Editing a minibinder against human papillomavirus type 60 protein E6

Target, protein E6: MQMEEDRFPTTVADYCSEFDIPLKDLKLKCVFCRFYLTEQQLAAFYIKNLKLVWKNRYCFACCTPCLRLTAKFEAENYFQCMCKGEVLEVLTRIPLSSLSVRCFDCLTLLSFAEKIDCIISGQNFYLVRGRWRSYCRNCIEK

Starting binder, 74 residues: MEKLTPRQIEILERLLPVFARALASGDLDDPEEVARFIEEYERAGSAEERQEVLARFKPFVDRYFPRYFDRMLQ

A model of the two together, with the target as the first chain:
């Protein structure tokens, strides 16, 4: 008998695949406010490439209001430094295409094109609790 | 006791009802500690007293959020 480690899926897609549930039927609670996510909030969590939170055997995601509020909390309390995107590769020693950068306001994972957009528009890149932030296309607006 | 900035106060005041909703759900990890912060905040008779409660709440939030937030941002 092979000892099987309980393997918990870490993404919404993997959860739906492993448990054979369509996304529209998936019901997850927010890890912070403990209300169920709406279908729209769960889709937003998925599109942002955020990871599921497992507590014991209970699976949680995070609703959009709590994501924005926690992003503000971290930015206000754990800001470390900022720099221009032009020096980011030298500073981190990571190619821009491989560097994980999340949106300062909504926490979506920025695409390579979005990271370039930040550089072209002159946006700062902020280091918050060891993770880089700038602005996604939806939040960069002007 | 560390003084909170106005932005820190505003954010913590918005977080407190989030924890209150979580407490009502009955499946919160630290229900007694959260209930105490909510009760103290509700009983506070002045802005100064409310800020003192929030100053004690902030270290709890500092310990609570990294537990889950780091996981989500991977």
């Amino acid at each position: 008998m092979q000892m099987e480690e309980d393997r918990f899926p870490t993404t919404v897609a993997d959860y739906c695949s492993e448990f054979d549930i369509p996304l529209k039927d998936l019901k997850l609670k927010c890890v912070f406010c403990r209300f169920y996510l709406t279908e729209q909030q769960l889709a937003a969590f998925y599109i942002k490439n955020l990871k599921l939170v497992w507590k014991n055997r209970y699976c949680f995601a995070c609703c959009t209001p709590c994501l924005r509020l926690t992003a503000k909390f971290e930015a206000e309390n754990y800001f470390q430094c900022m720099c221009k995107g032009e020096v980011l590769e030298v500073l981190t020693r990571i190619p821009l295409s491989s560097l994980s950068v999340r949106c300062f306001d909504c926490l979506t994972l920025l695409s390579f094109a979005e990271k370039i957009d930040c550089i072209i528009s002159g946006q700062n890149f902020y280091l918050v609790r060891g993770r880089w932030r700038s602005y996604c296309r939806n939040c960069i607006e002007k | 006791m560390e003084k909170l900035t106005p932005r820190q106060i505003e954010i913590l005041e918005r977080l407190l009802p989030v924890f209150a909703r979580a407490l009502a759900s009955g499946d919160l990890d630290d229900p007694e500690e959260v209930a105490r912060f909510i009760e103290e905040y509700e009983r506070a008779g002045s802005a100064e007293e409310r800020q003192e409660v929030l100053a004690r709440f902030k270290p709890f939030v500092d310990r609570y959020f990294p537990r889950y937030f780091d996981r989500m941002l991977q």

The binder's first helix lies along target Leu69, Phe73 and Glu76, and the following loop meets target Arg34. Its third helix reaches both a hydrophobic patch around target Phe32, Val53 and Cys62 and a basic cluster of target Arg102, Arg129 and Arg131. All structures and binding effects here are computed, not measured.

1. The first candidate combines p.Tyr64Glu and p.Met72Val. The tyrosine grazes the target, while the methionine rests against target Phe32, Phe45, Val53 and Cys62. Modelled in complex, this variant is seemingly a weaker binder, so the starting design remains the current lead. Valine keeps a backbone hydrogen bond to target Lys51 but packs only against Leu50. It may be too short, although the glutamate could share the blame.

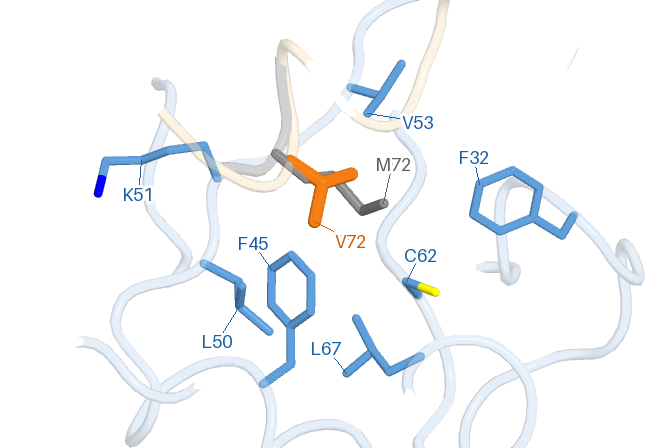
Binder p.Met72Val, old side chain gray and new orange, with target Phe32, Leu50 and Val53 in blue. Dashes in these pictures mark polar contacts in a single prediction; the text goes by what most predictions agree on, which may be fewer bonds.

2. Next, p.Met1Pro changes a residue without steady contacts, and p.Leu28Ala one that brushes target Arg34. Following these edits, the complex shows slightly improved predicted binding, and both are carried forward. Neither position gains a contact, so the cause is unclear, though binder Leu12 now meets target Phe73.

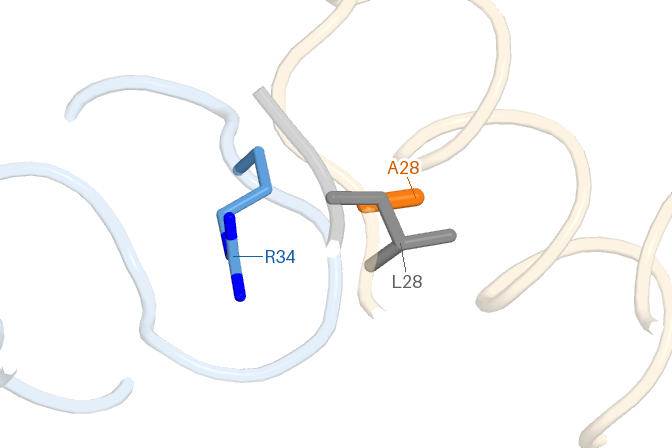
Binder p.Leu28Ala beside target Arg34.

3. The edit p.Ile11Gln replaces a side chain lying against target Lys72, Phe73 and Glu76, and p.Arg21Glu one against target Phe35. In this model, the pair appears to leave binding no better or worse, and the current lead stands. Glutamate still touches target Phe35, while glutamine hydrogen-bonds to target Glu76 and Asn77, perhaps offsetting lost packing.

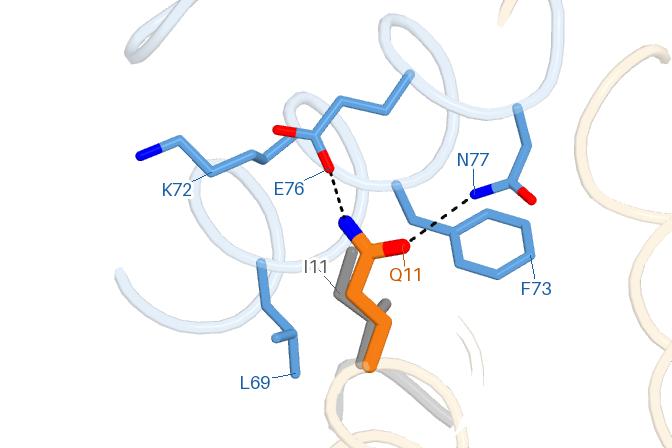
Binder p.Ile11Gln with target Phe73, Glu76 and Asn77.

4. Here p.Arg21Thr accompanies p.Asp70Glu and p.Gln74Asp. The old arginine touches target Phe35, the aspartate pairs with target Arg129 and Arg131, and the glutamine makes only glancing contact. Placed in the current lead, the edits seem inconsequential for predicted binding and are dropped. Binder Glu70 loses both salt bridges, but binder Asp74 forms one with target Arg131, possibly compensating.

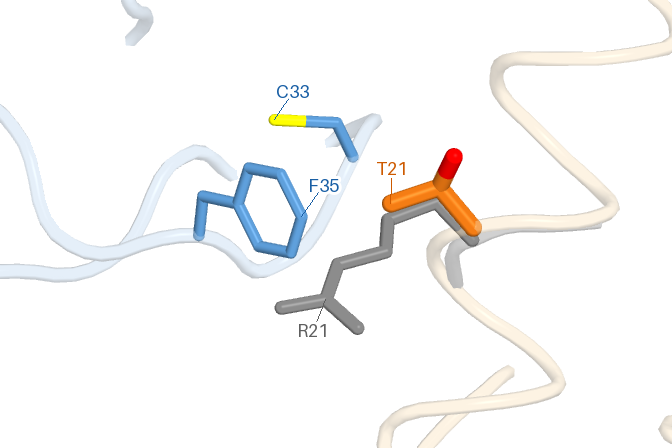
Binder p.Arg21Thr with target Cys33 and Phe35.

5. The edit p.Asp62Ala removes a hydrogen-bond partner of target Tyr78, while p.Met72Ile alters the residue against target Phe32, Val53 and Cys62. The modelled variant is seemingly a weaker binder and is set aside. Isoleucine retains those contacts and adds target Leu50, and alanine meets target Phe73. The lost hydrogen bond may contribute, but neither edit is tested alone.

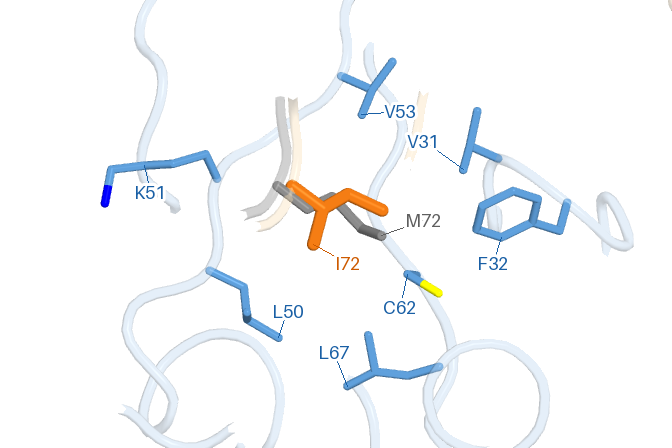
Binder p.Met72Ile with target Phe32, Leu50, Val53 and Cys62.

6. This candidate carries p.Arg14Met, beside target Leu69 and Lys72, and p.Leu73Trp, where leucine contacts target Arg102, Leu107 and Arg131. Following the edits, predicted binding is essentially unchanged, and neither is kept. Methionine removes a like-charge approach to target Lys72, and tryptophan trades target Arg131 for Glu74 and Arg133, suggesting room for bulk in this setting.

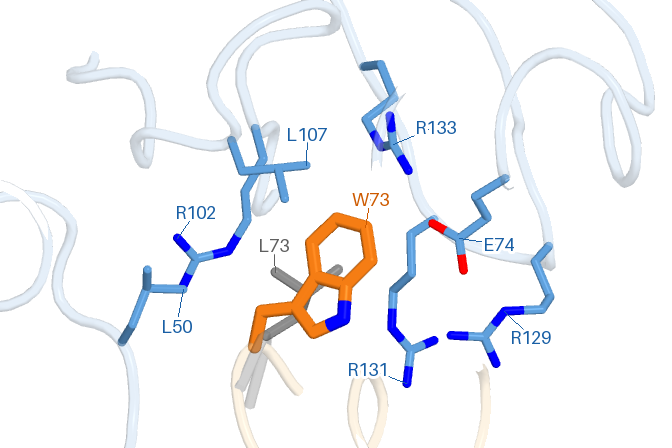
Binder p.Leu73Trp with target Glu74, Arg102, Leu107 and Arg133.

7. Now p.Arg14Met, again beside target Leu69, joins p.Phe69Tyr, whose original ring touches target Phe32, Thr70, Ala71, Glu74 and Leu107. In the model, binding appears neither better nor worse, so the current lead stays. Tyrosine preserves the packing and hydrogen-bonds to target Thr70 and Ala71, perhaps only repaying the cost of removing its hydroxyl from water.

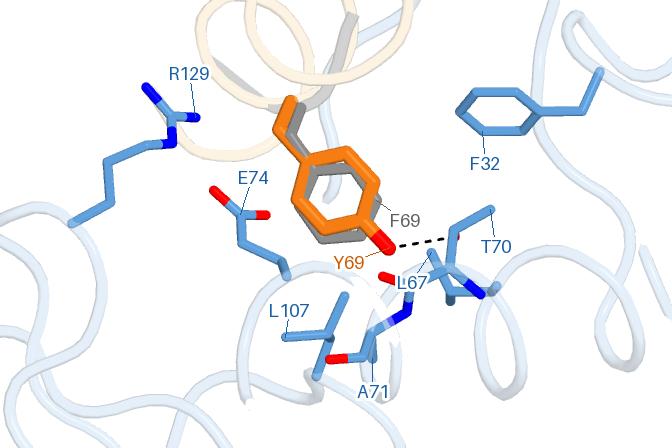
Binder p.Phe69Tyr with target Thr70, Ala71 and Glu74.

8. The edits are p.Tyr68Asp, p.Leu73Glu and p.Gln74Trp. Beforehand, tyrosine contacts target Val31, Phe32 and Lys55, leucine contacts target Arg102, Leu107 and Arg131, and glutamine skims the surface. In the current lead, they seem strongly unfavorable to predicted binding and are discarded. The binder shifts position. Glutamate pairs with target Arg131 and tryptophan finds target Ser100 and Leu109, but aspartate approaches target Glu5. Charge repulsion and lost hydrophobic packing plausibly both contribute.

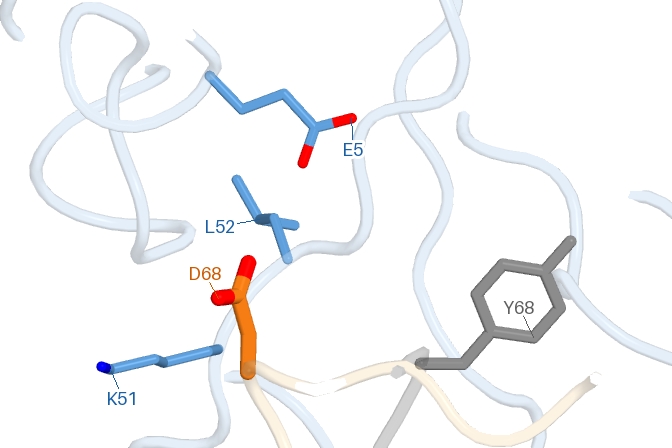
Binder p.Tyr68Asp near target Glu5, Lys51 and Leu52, with the old binder laid onto the new pose.

9. The edits p.Gln8Tyr and p.Asp62Val replace hydrogen-bond partners of target Asn77 and Tyr78, respectively. The modelled variant is seemingly no different as a binder and is not retained. Tyrosine keeps its bond and adds packing against target Phe73, while valine makes little contact. The bond to target Tyr78 thus looks dispensable, at least alongside this tyrosine.

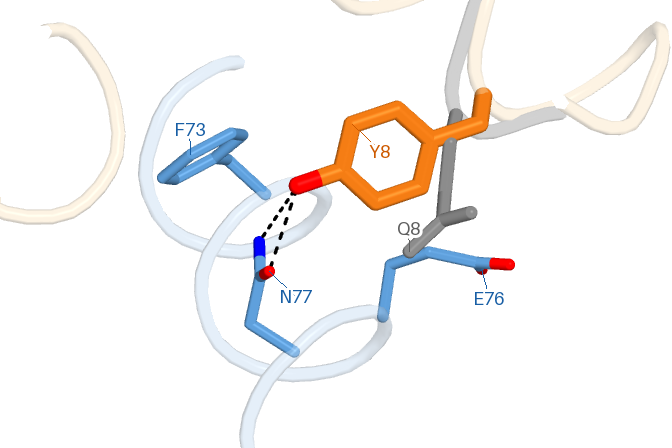
Binder p.Gln8Tyr with target Phe73, Glu76 and Asn77.

10. Aromatic rings enter through p.Ile11Phe, against target Lys72, Phe73 and Glu76, and p.Arg71Tyr, against target Val53. Afterward, the complex shows about the same computed binding, and the current lead remains. Phenylalanine adds target Leu69, and tyrosine adds target Leu52 and Trp54. Losses elsewhere, including binder Asp27's salt bridge to target Arg34, may cancel these gains.

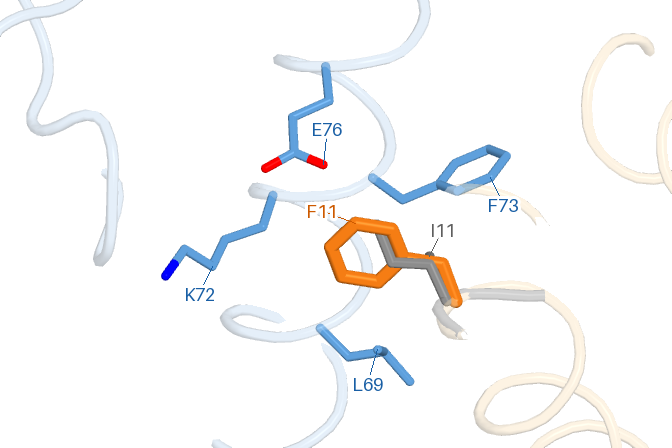
Binder p.Ile11Phe with target Leu69, Lys72, Phe73 and Glu76.

11. The edit p.Pro66Arg replaces a contact with target Tyr78 and Arg129, and p.Phe69Leu removes the ring touching target Phe32, Thr70, Ala71, Glu74 and Leu107. In this model, they appear to leave binding slightly better, and both enter the current lead. Leucine packs only against target Glu74, and arginine nears the like-charged target Arg129, so local contacts do not explain the gain. New contacts from binder Tyr64 to target Val31 and Phe32 may help.

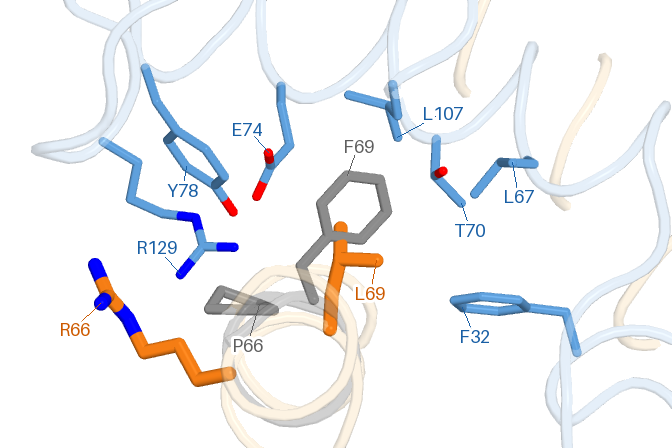
Binder p.Phe69Leu and p.Pro66Arg with target Glu74, Tyr78 and Arg129.

12. This candidate combines p.Arg14Gln, p.Phe65Asn and p.Leu73Gln. The arginine lies near target Leu69 and Lys72, the phenylalanine against target Phe32, Thr70, Phe73 and Glu74, and the leucine against target Arg102, Leu107 and Arg131. Together the edits seem favorable to predicted binding, and all are adopted. Binder Gln14 avoids the like-charge approach, binder Asn65 hydrogen-bonds to target Thr70 and Glu74, and binder Gln73 to target Arg133. Neutral amides probably suit these polar surroundings, though their contributions cannot be separated.

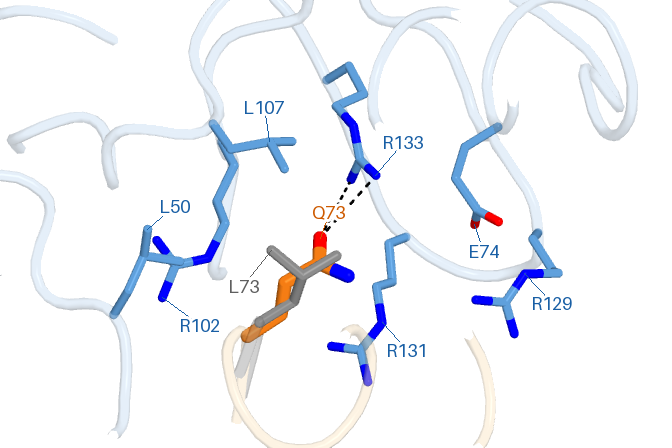
Binder p.Leu73Gln with target Arg102, Arg131 and Arg133.

13. Next come p.Ile11Thr, against target Lys72, Phe73 and Glu76; p.Asp27Ser, at salt bridges to target Lys29 and Arg34; and p.Met72Ile, in the hydrophobic patch. The modelled variant seemingly binds no differently and is dropped. Threonine hydrogen-bonds to target Glu76, serine keeps only a backbone bond to target Arg34, and isoleucine contacts target Leu50, Val53 and Cys62. Those salt bridges appear nonessential here.

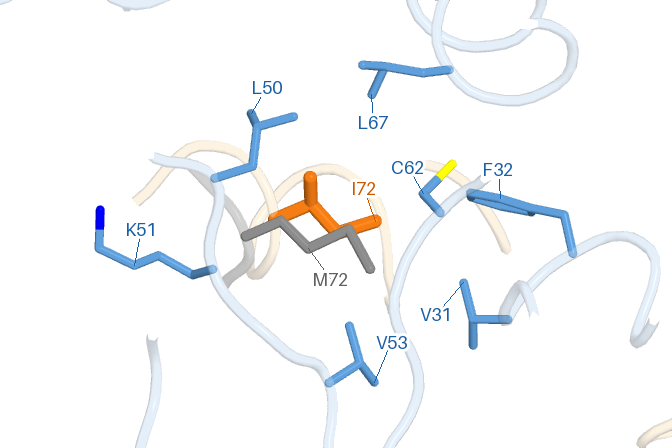
Binder p.Met72Ile with target Leu50, Lys51, Val53 and Cys62.

14. The edits p.Ile11Thr and p.Met72Ile recur as a pair, replacing the same contacts around target Phe73 and Val53. Following them, predicted binding is about unchanged, and the current lead holds. Threonine again bonds to target Glu76, and isoleucine keeps the backbone bond to target Lys51. Isoleucine therefore seems tolerable here, and the serine in candidate 13 apparently matters little.

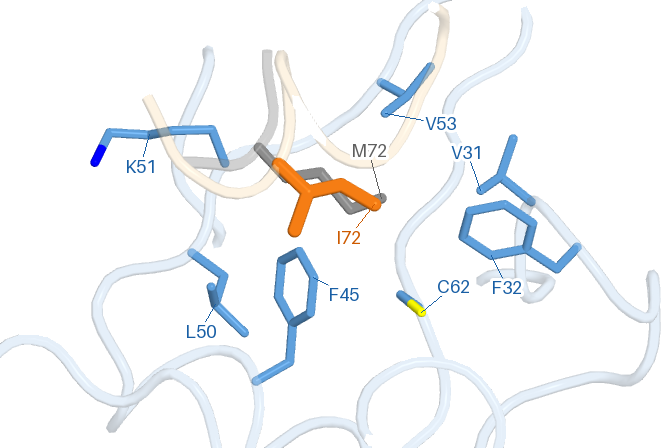
Binder p.Met72Ile with target Phe45, Leu50, Val53 and Cys62.

15. The edit p.Asp29Glu lengthens a salt-bridge partner of target Arg34 and Lys55, while p.Lys58Thr shortens a residue against target Phe73 and Asn77. In the model, binding appears no better or worse, and neither is kept. Glutamate still pairs with target Arg34 and threonine still touches target Phe73, which may suffice.

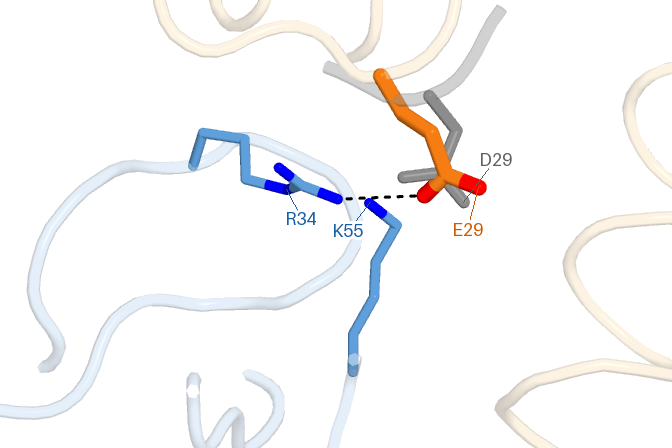
Binder p.Asp29Glu with target Arg34 and Lys55.

16. The edit p.Leu69Tyr enlarges a residue against target Thr70 and Glu74, and p.Gln73Trp one contacting target Arg102, Arg131 and Arg133. Placed in the current lead, they seem unfavorable to predicted binding and are rejected. Tyrosine takes over the hydrogen bond to target Arg133, while tryptophan lies against target Phe32, Leu50, Leu67 and Leu107. Each ring is tolerated in an earlier candidate, so their combination or the changed surroundings may be responsible.

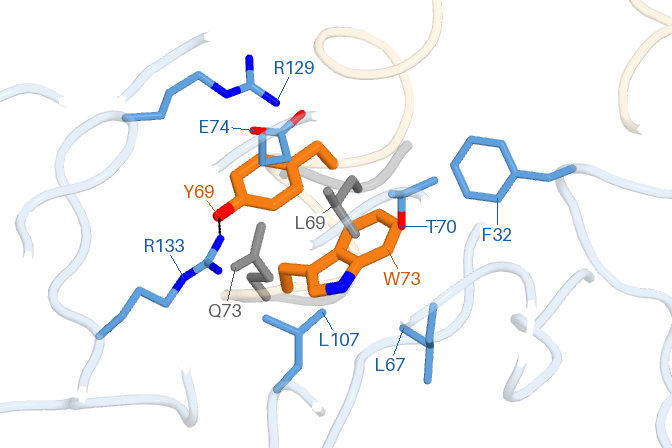
Binder p.Gln73Trp and p.Leu69Tyr with target Phe32, Glu74, Leu107 and Arg133.

Candidate 12 is the best overall, carrying p.Met1Pro, p.Arg14Gln, p.Leu28Ala, p.Phe65Asn, p.Pro66Arg, p.Phe69Leu and p.Leu73Gln. Its predicted binding is far better than the starting design's, and its interface is modelled with confidence.

Final binder: PEKLTPRQIEILEQLLPVFARALASGDADDPEEVARFIEEYERAGSAEERQEVLARFKPFVDRYNRRYLDRMQQ

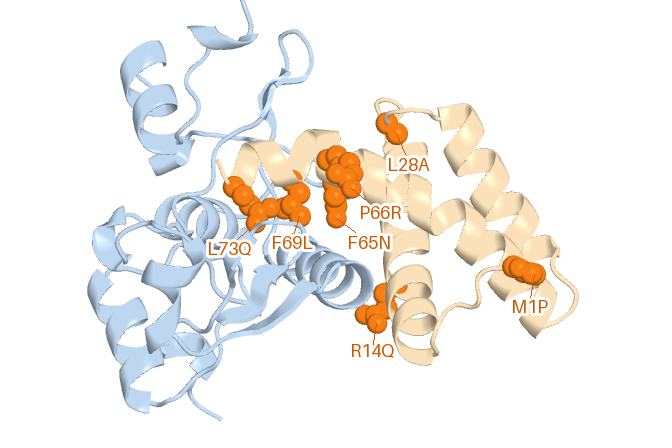
The final complex, target pale blue and binder pale orange, with side chains that differ from the start as orange spheres.

The predictions favor hydrophobic anchors with polar neighbors. Binder Ile11, Leu15 and Val18 cover the surface from target Phe73 to Phe32, although position 11 accepts polar and aromatic replacements. Binder Tyr64, Tyr68 and Met72 cover the patch around target Val31 and Val53, with isoleucine sometimes acceptable at 72. Acidic binder residues 27, 29 and 70 meet target lysines and arginines, though individual salt bridges seem expendable.

Neutral amides are favored as a group at binder positions 14, 65 and 73, and leucine at 69 with arginine at 66 is slightly preferred. The predictions disfavor the combinations that put acids at binder positions 68 and 73 with tryptophan at 74, glutamate at 64 with valine at 72, alanine at 62 with isoleucine at 72, or tyrosine at 69 with tryptophan at 73.